# Nanobody design against a Brevundimonas nuclear transport factor 2 family protein

The target was a nuclear transport factor 2 family protein from Brevundimonas: MIAAALISALTVCEPGAVARTAAEAVDAFMAAYNARDLAAAEAVISPGARIGLGAGLQMTGADLIGNYRTHIFLTEPAYVMRPLQQLAVGDTVAQTEAFTGGPQGTFTGLTVYRVKDGCIVEMSVNT

The starting nanobody (VHH), numbered sequentially along its chain, was: DVQLQASGGGSVQAGGSLRLSCVASQNNVVFMYVGWYRQVPGSQRERVALIGLNRPGYAGSVEGRFTISRDNAKNSIYLQMNNLKPEDSAVYYCRAISSGDYWGQGTQVTVSS

A model of the two together, with the target as the first chain:
């Protein structure tokens, strides 16, 4: 049962498994988040990704997925991210995002993503 | 299974200060949202301060007087309360959200005229 669940239930982002640009990976993340598609989010965010939030808070990609699974995707259905402007150079994507419907109301953030071989490996959210 | 232990409450004269602390029982859990809430008997819990993705947010009645902070290395959440008023008297609860939604047991703050 555990082995079957690991084979069938976990779709982690493995570098090189999906050929896509850094911008395409960020777009896939936006779509997965807004669709509350946990499997799609896991397929684009490396579990070891370094997620930086303001005030020095850091978590892993696995921590972020856990927050989606148990809180945001479950109890905050109106909390969405809308991409505004995107700039991509190589493995780096800088994107402004409008956040609405969540616990802190409406605001805009600048997120810098690093993508390696089709997987988000770093995310720095600045507000 | 994470437990939050709140402390630092007490009695103080109006205009005084208190610093509340909240310590999480496990240091391997990262909380995306942390906050302080307060409750007087017969009322719903009121959100006082919240740290999440945006800058810290405060209830209008405490803005400029209260400051929420966190120390991830110590698994701790703090509320600095300055210029306290009698209407700030309440039981204060910390809350932390990660893969679960956790609440502290509460700490009483009493502000005398």
């Amino acid at each position: 049962m555990i082995a079957a669940a690991l084979i069938s239930a976990l779709t982690v982002c493995e570098p090189g498994a999906v050929a896509r640009t850094a911008a395409e990976a960020v777009d896939a993340f936006m779509a997965a988040y807004n669709a509350r598609d946990l499997a799609a989010a896991e397929a684009v965010i490396s579990p070891g990704a370094r997620i930086g939030l303001g005030a020095g808070l850091q978590m892993t990609g696995a921590d972020l997925i856990g927050n989606y699974r148990t809180h945001i995707f479950l109890t905050e259905p109106a909390y969405v991210m809308r991409p505004l402007q995107q700039l991509a150079v190589g493995d780096t994507v800088a994107q402004t995002e409008a956040f609405t419907g969540g616990p802190q109301g409406t605001f805009t953030g600048l997120t810098v993503y690093r993508v390696k071989d089709g997987c988000i490996v770093e995310m720095s959210v600045n507000t | 299974d994470v437990q939050l232990q709140a402390s630092g409450g007490g009695s103080v004269q109006a205009g005084g200060s208190l610093r509340l602390s909240c310590v999480a029982s496990q240091n391997n859990v990262v909380f995306m949202y942390v906050g302080w809430y307060r409750q007087v008997p017969g009322s719903q819990r009121e959100r006082v301060a919240l740290i999440g993705l945006n800058r810290p947010g405060y209830a209008g009645s405490v803005e400029g007087r209260f400051t929420i902070s966190r120390d991830n290395a110590k698994n701790s959440i703090y509320l600095q309360m300055n210029n306290l008023k009698p209407e700030d008297s309440a039981v204060y609860y910390c809350r932390a959200i990660s893969s679960g939604d956790y609440w502290g047991q509460g700490t009483q703050v009493t502000v005398s005229s």

All structures here were modelled, and the binding outcomes were predicted from them rather than measured.

## N54G

The first candidate, N54G in the binder's CDR2, was a poorer predicted binder than the starting design. N54 had packed against target Q104 and F107 and hydrogen-bonded to Q104 through its backbone. Glycine gave no reliable docking, perhaps because it removed that packing and loosened the loop.

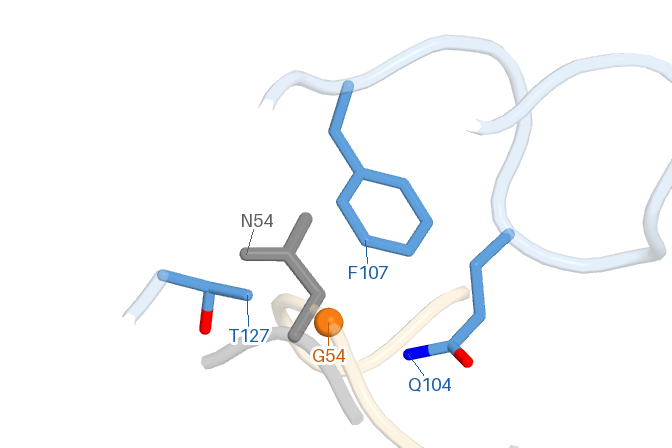
N54G beside target Q104, F107 and T127, with the old side chain gray, the new one orange and target residues blue. Only one of the repeated predictions is pictured each time, with dashes for its possible hydrogen bonds; the text follows the consensus of the predictions, so the two can differ.

## L50F

L50F, also in CDR2, was predicted to weaken binding. The leucine had rested against the target loop at P103 and Q104. The phenylalanine variant could not be placed with confidence, so a rigid ring may have been too bulky there.

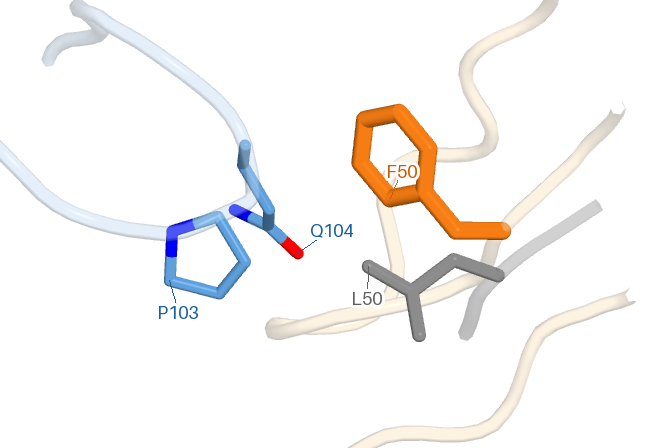
L50F with target P103 and Q104.

## Y33D

In CDR1, Y33D was predicted to be damaging. The binder's tyrosine had leaned on target H71 and P103, and no dependable complex emerged without it. A short, charged aspartate would be a poor substitute for that broad aromatic surface.

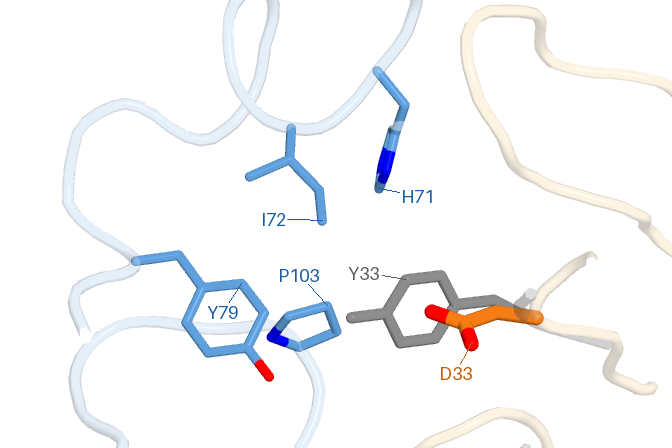
Y33D, laid onto the earlier design's pose, with target H71, I72, Y79 and P103.

## G52K

The CDR2 replacement G52K gave a poorer predicted binder. Glycine had only grazed target Q104, and the lysine variant's position was uncertain. A long, flexible cation may have been hard to accommodate, but no contacts were available to confirm this.

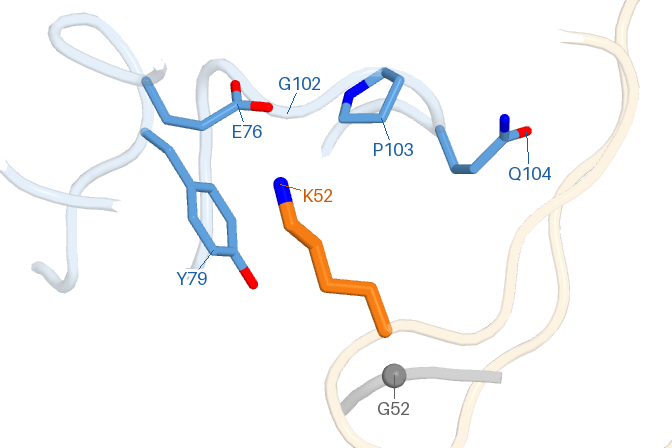
G52K among target E76, Y79, G102, P103 and Q104.

## S98K

S98K in CDR3 was predicted to weaken binding. S98 had hydrogen-bonded through its backbone to T70 on a target helix. Lysine yielded no trustworthy pose, possibly because its length kept the loop away from that helix.

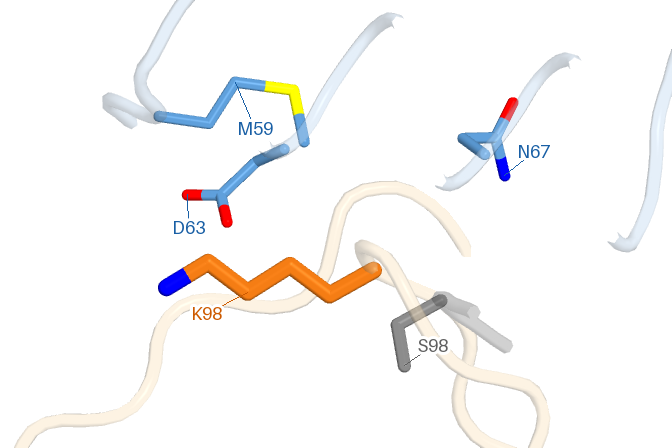
S98K near target M59, D63 and N67.

## S98G

S98G was predicted to be advantageous. Glycine kept the backbone hydrogen bond to target T70 and added one to N67. Together with the lysine result, this suggested that the position worked through its main chain and benefited from having no side chain in the way. This candidate became the running best.

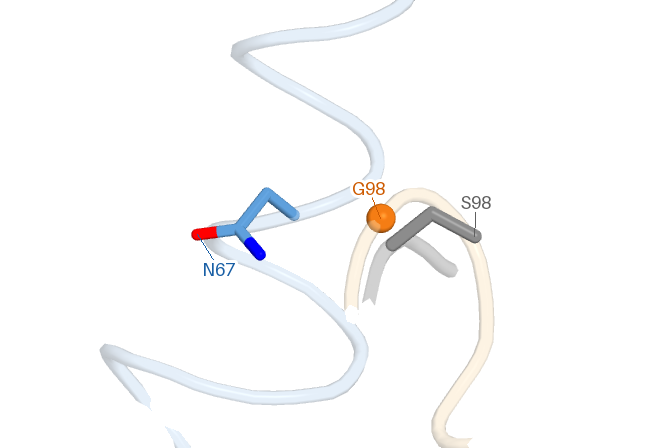
S98G with target N67.

## Y33N

Y33N was a far poorer predicted binder than the running best, in which the binder's tyrosine hydrogen-bonded to target Y79 and packed on P103. Asparagine, like aspartate, gave no convincing complex. Since it is neutral, the loss of the ring's size and reach was a likelier common cause than charge.

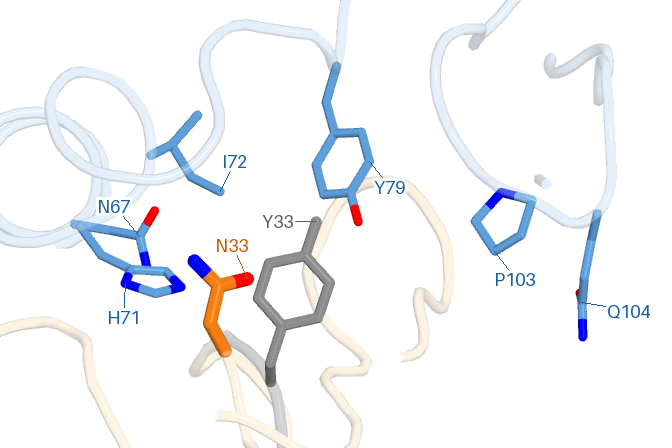
Y33N with target N67, H71, I72, Y79, P103 and Q104.

## L53H/N54F

The CDR2 pair L53H/N54F was predicted to weaken binding severely. Binder L53 had nestled against target L53, F99 and F107, with backbone hydrogen bonds to Q104 and T127, while N54 contacted Q104 and F107. The variant did not dock reliably. A polar histidine might have suited that hydrophobic patch badly, but the two effects could not be separated.

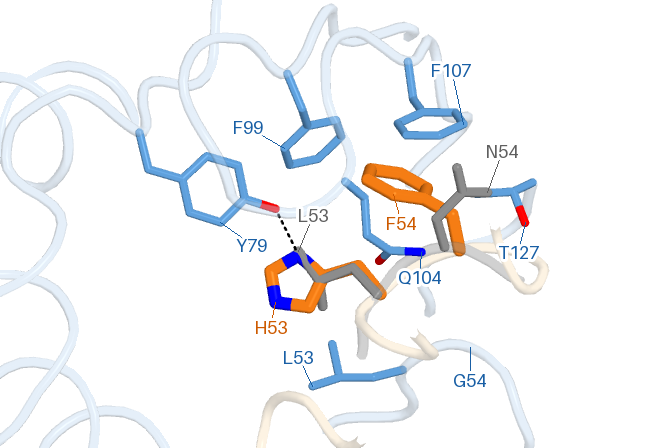
L53H/N54F with target L53, G54, Y79, F99, Q104, F107 and T127.

## M32L/I97T

M32L/I97T, spanning CDR1 and CDR3, made a better predicted binder. L32 retained methionine's packing on target L53 and N67 but gave up M59. T97 packed on target H71, as isoleucine had, and also hydrogen-bonded to N67 and H71, which suited a hydroxyl facing polar helix residues.

Elsewhere, binder R47 gained a salt bridge to target E76, binder Y33 reached I72, and G98 made a main-chain-to-main-chain hydrogen bond with N67. Binder L53 lost touch with target L53. Neither replacement could be credited alone, and both were carried forward.

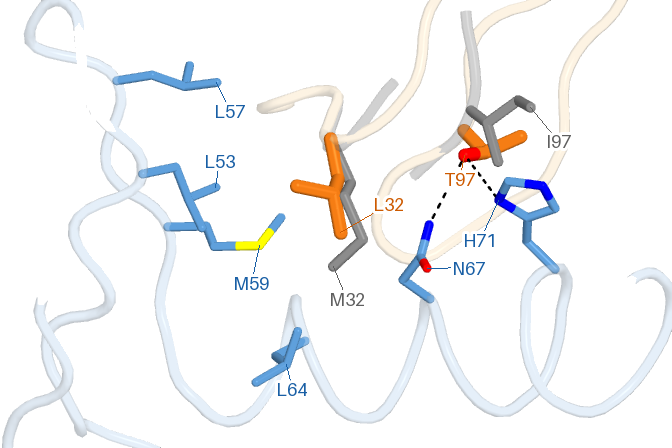
M32L/I97T with target L53, L57, M59, L64, N67 and H71.

## G52H

G52H was predicted to strengthen binding greatly. Histidine preserved the backbone hydrogen bond to target Q104 that glycine made in the running best, and added packing on Y79. Its compact polar ring plausibly filled space that lysine had not used well.

Binder N54 gained a hydrogen bond to the backbone of target L53, and R55 settled against Q104 and F107. Binder Y33 lost its contacts with I72 and Y79, and binder L53 its hydrogen bond to Q104. H52 joined the running best.

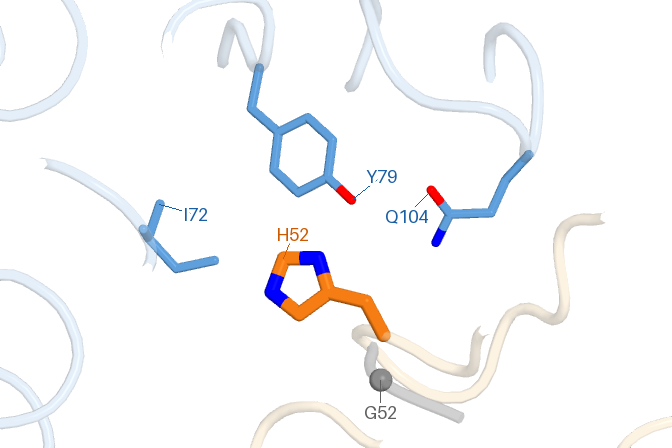
G52H with target I72, Y79 and Q104.

## L50E

L50E was predicted to be advantageous. Glutamate kept leucine's packing on target P103 and Q104 while adding hydrogen bonds to Y79 and Q104. These apparently outweighed its proximity to the like-charged target E76, and phenylalanine's side chain could not have made them.

Binder R95 and S99 gained hydrogen bonds to target T75 and T70, respectively. Lost were the packing of R47 on P103 and of R55 on Q104, and H52's backbone bond to Q104. The replacement was kept.

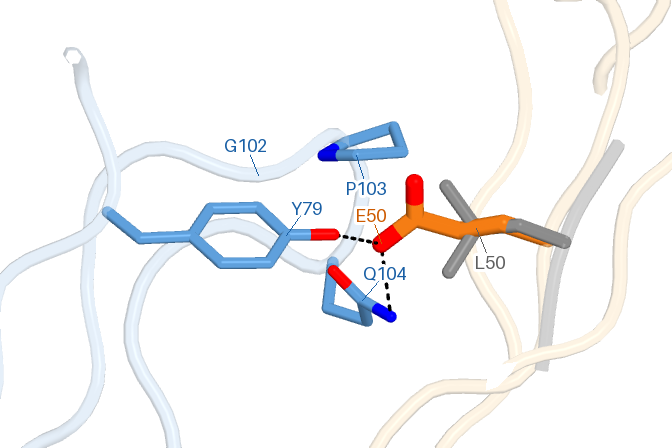
L50E with target Y79, G102, P103 and Q104.

## H52F

H52F produced a much poorer predicted binder. Phenylalanine still packed on target Y79 and also reached I72. Other contacts appeared, including a hydrogen bond from binder R47 to Y79, and E50 no longer lay close to E76, although S99 lost its bond to T70. These changes did not explain so large a drop. Histidine's smaller size or polarity may have mattered, and it stayed.

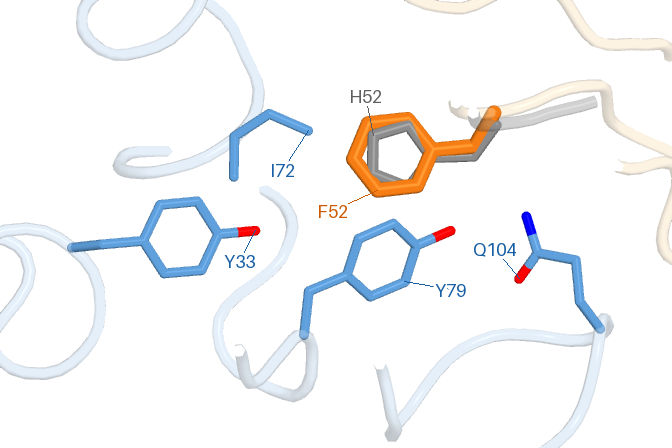
H52F with target Y33, I72, Y79 and Q104.

## S99A

S99A in CDR3 was predicted to be tolerated, with essentially no change. Alanine, like serine, packed on target D63 and hydrogen-bonded to T70 through its backbone, so the hydroxyl seemed dispensable. The running best retained serine.

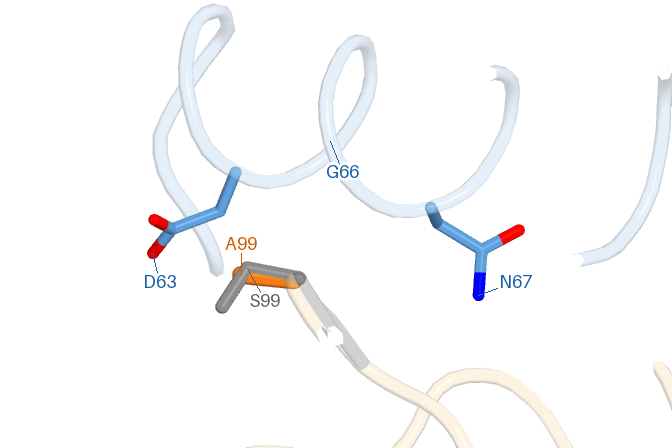
S99A with target D63, G66 and N67.

## N54P

N54P was predicted to be damaging. Proline traded asparagine's hydrogen bond to the backbone of target L53 for packing on G54 and A55, while binder V30 picked up target M59. Proline cannot donate a hydrogen bond and constrains the loop, and either could have contributed. N54 remained.

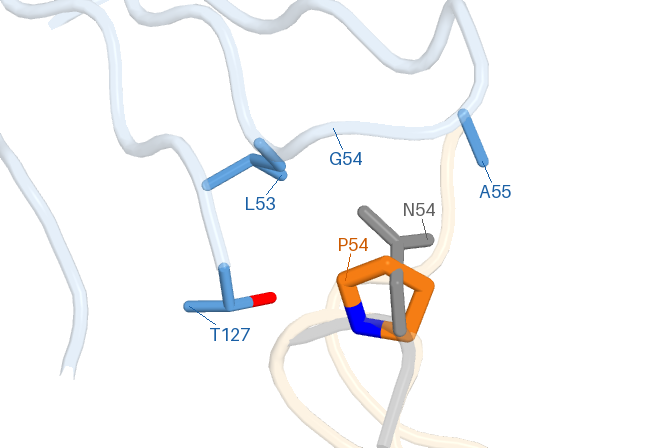
N54P with target L53, G54, A55 and T127.

## L53Q

L53Q was predicted to weaken binding sharply. Glutamine kept leucine's packing on target F99 and F107 and the backbone hydrogen bond to T127. Binder V30 gained M59, but E50 lost packing on Q104 and S99 its bond to T70. Burying a polar amide against aromatic rings was probably costly even with the same neighbours, so leucine stayed.

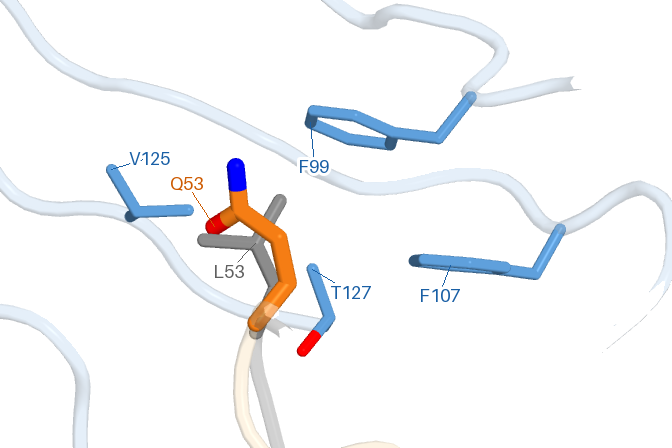
L53Q with target F99, F107, V125 and T127.

## R55W

R55W in CDR2 was a poorer predicted binder. Tryptophan maintained the backbone hydrogen bond to target Q104 and the packing on F107 and T127, and added packing on Q104. However, arginine's hydrogen bond to the T127 backbone disappeared, as did binder S99's to T70. The extra bulk apparently did not compensate, and R55 was retained.

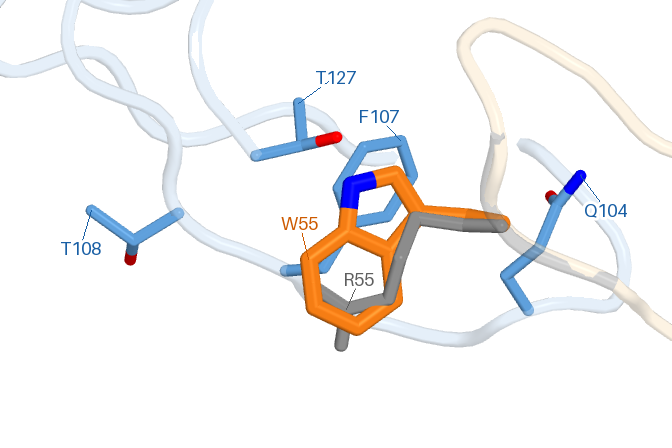
R55W with target Q104, F107, T108 and T127.

## The final design

The overall best carried M32L/L50E/G52H/I97T/S98G and was a far better predicted binder than the start, with a confidently modelled interface.

Its sequence was: DVQLQASGGGSVQAGGSLRLSCVASQNNVVFLYVGWYRQVPGSQRERVAEIHLNRPGYAGSVEGRFTISRDNAKNSIYLQMNNLKPEDSAVYYCRATGSGDYWGQGTQVTVSS

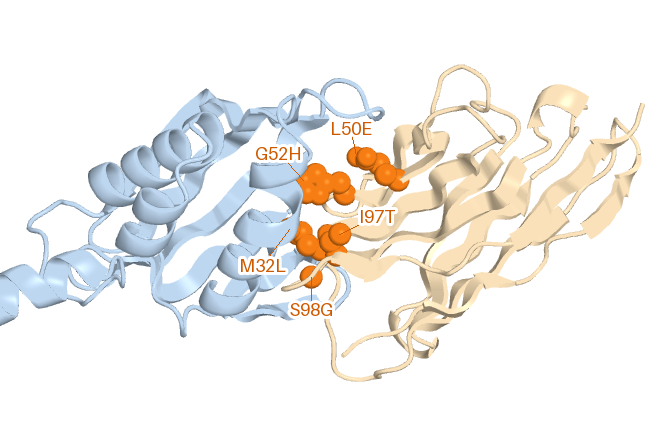
The final complex, with the target pale blue, the binder pale orange and side chains that differ from the start as orange spheres.

## What this target wants from a binder

In CDR2, the predictions favored hydrophobic L53 against target F99 and F107, flanked by N54 and R55, which hydrogen-bonded to the target backbone. Around target Y79 and Q104, they favored polar side chains that could also pack, namely E50 and H52.

Along the target helix bearing N67, T70 and H71, they favored small CDR3 residues that left the backbone accessible: glycine at 98, and serine or alanine at 99. T97 and CDR1's L32 were favored as a pair, and the binder's Y33 was best left to pack on target H71.

The predictions argued against lysine at binder positions 52 or 98, phenylalanine at 50 or 52, short polar residues at 33, glutamine at 53, glycine or proline at 54, and tryptophan at 55. Added packing helped most plausibly when it preserved the hydrogen bonds and suited the polarity of the surface opposite.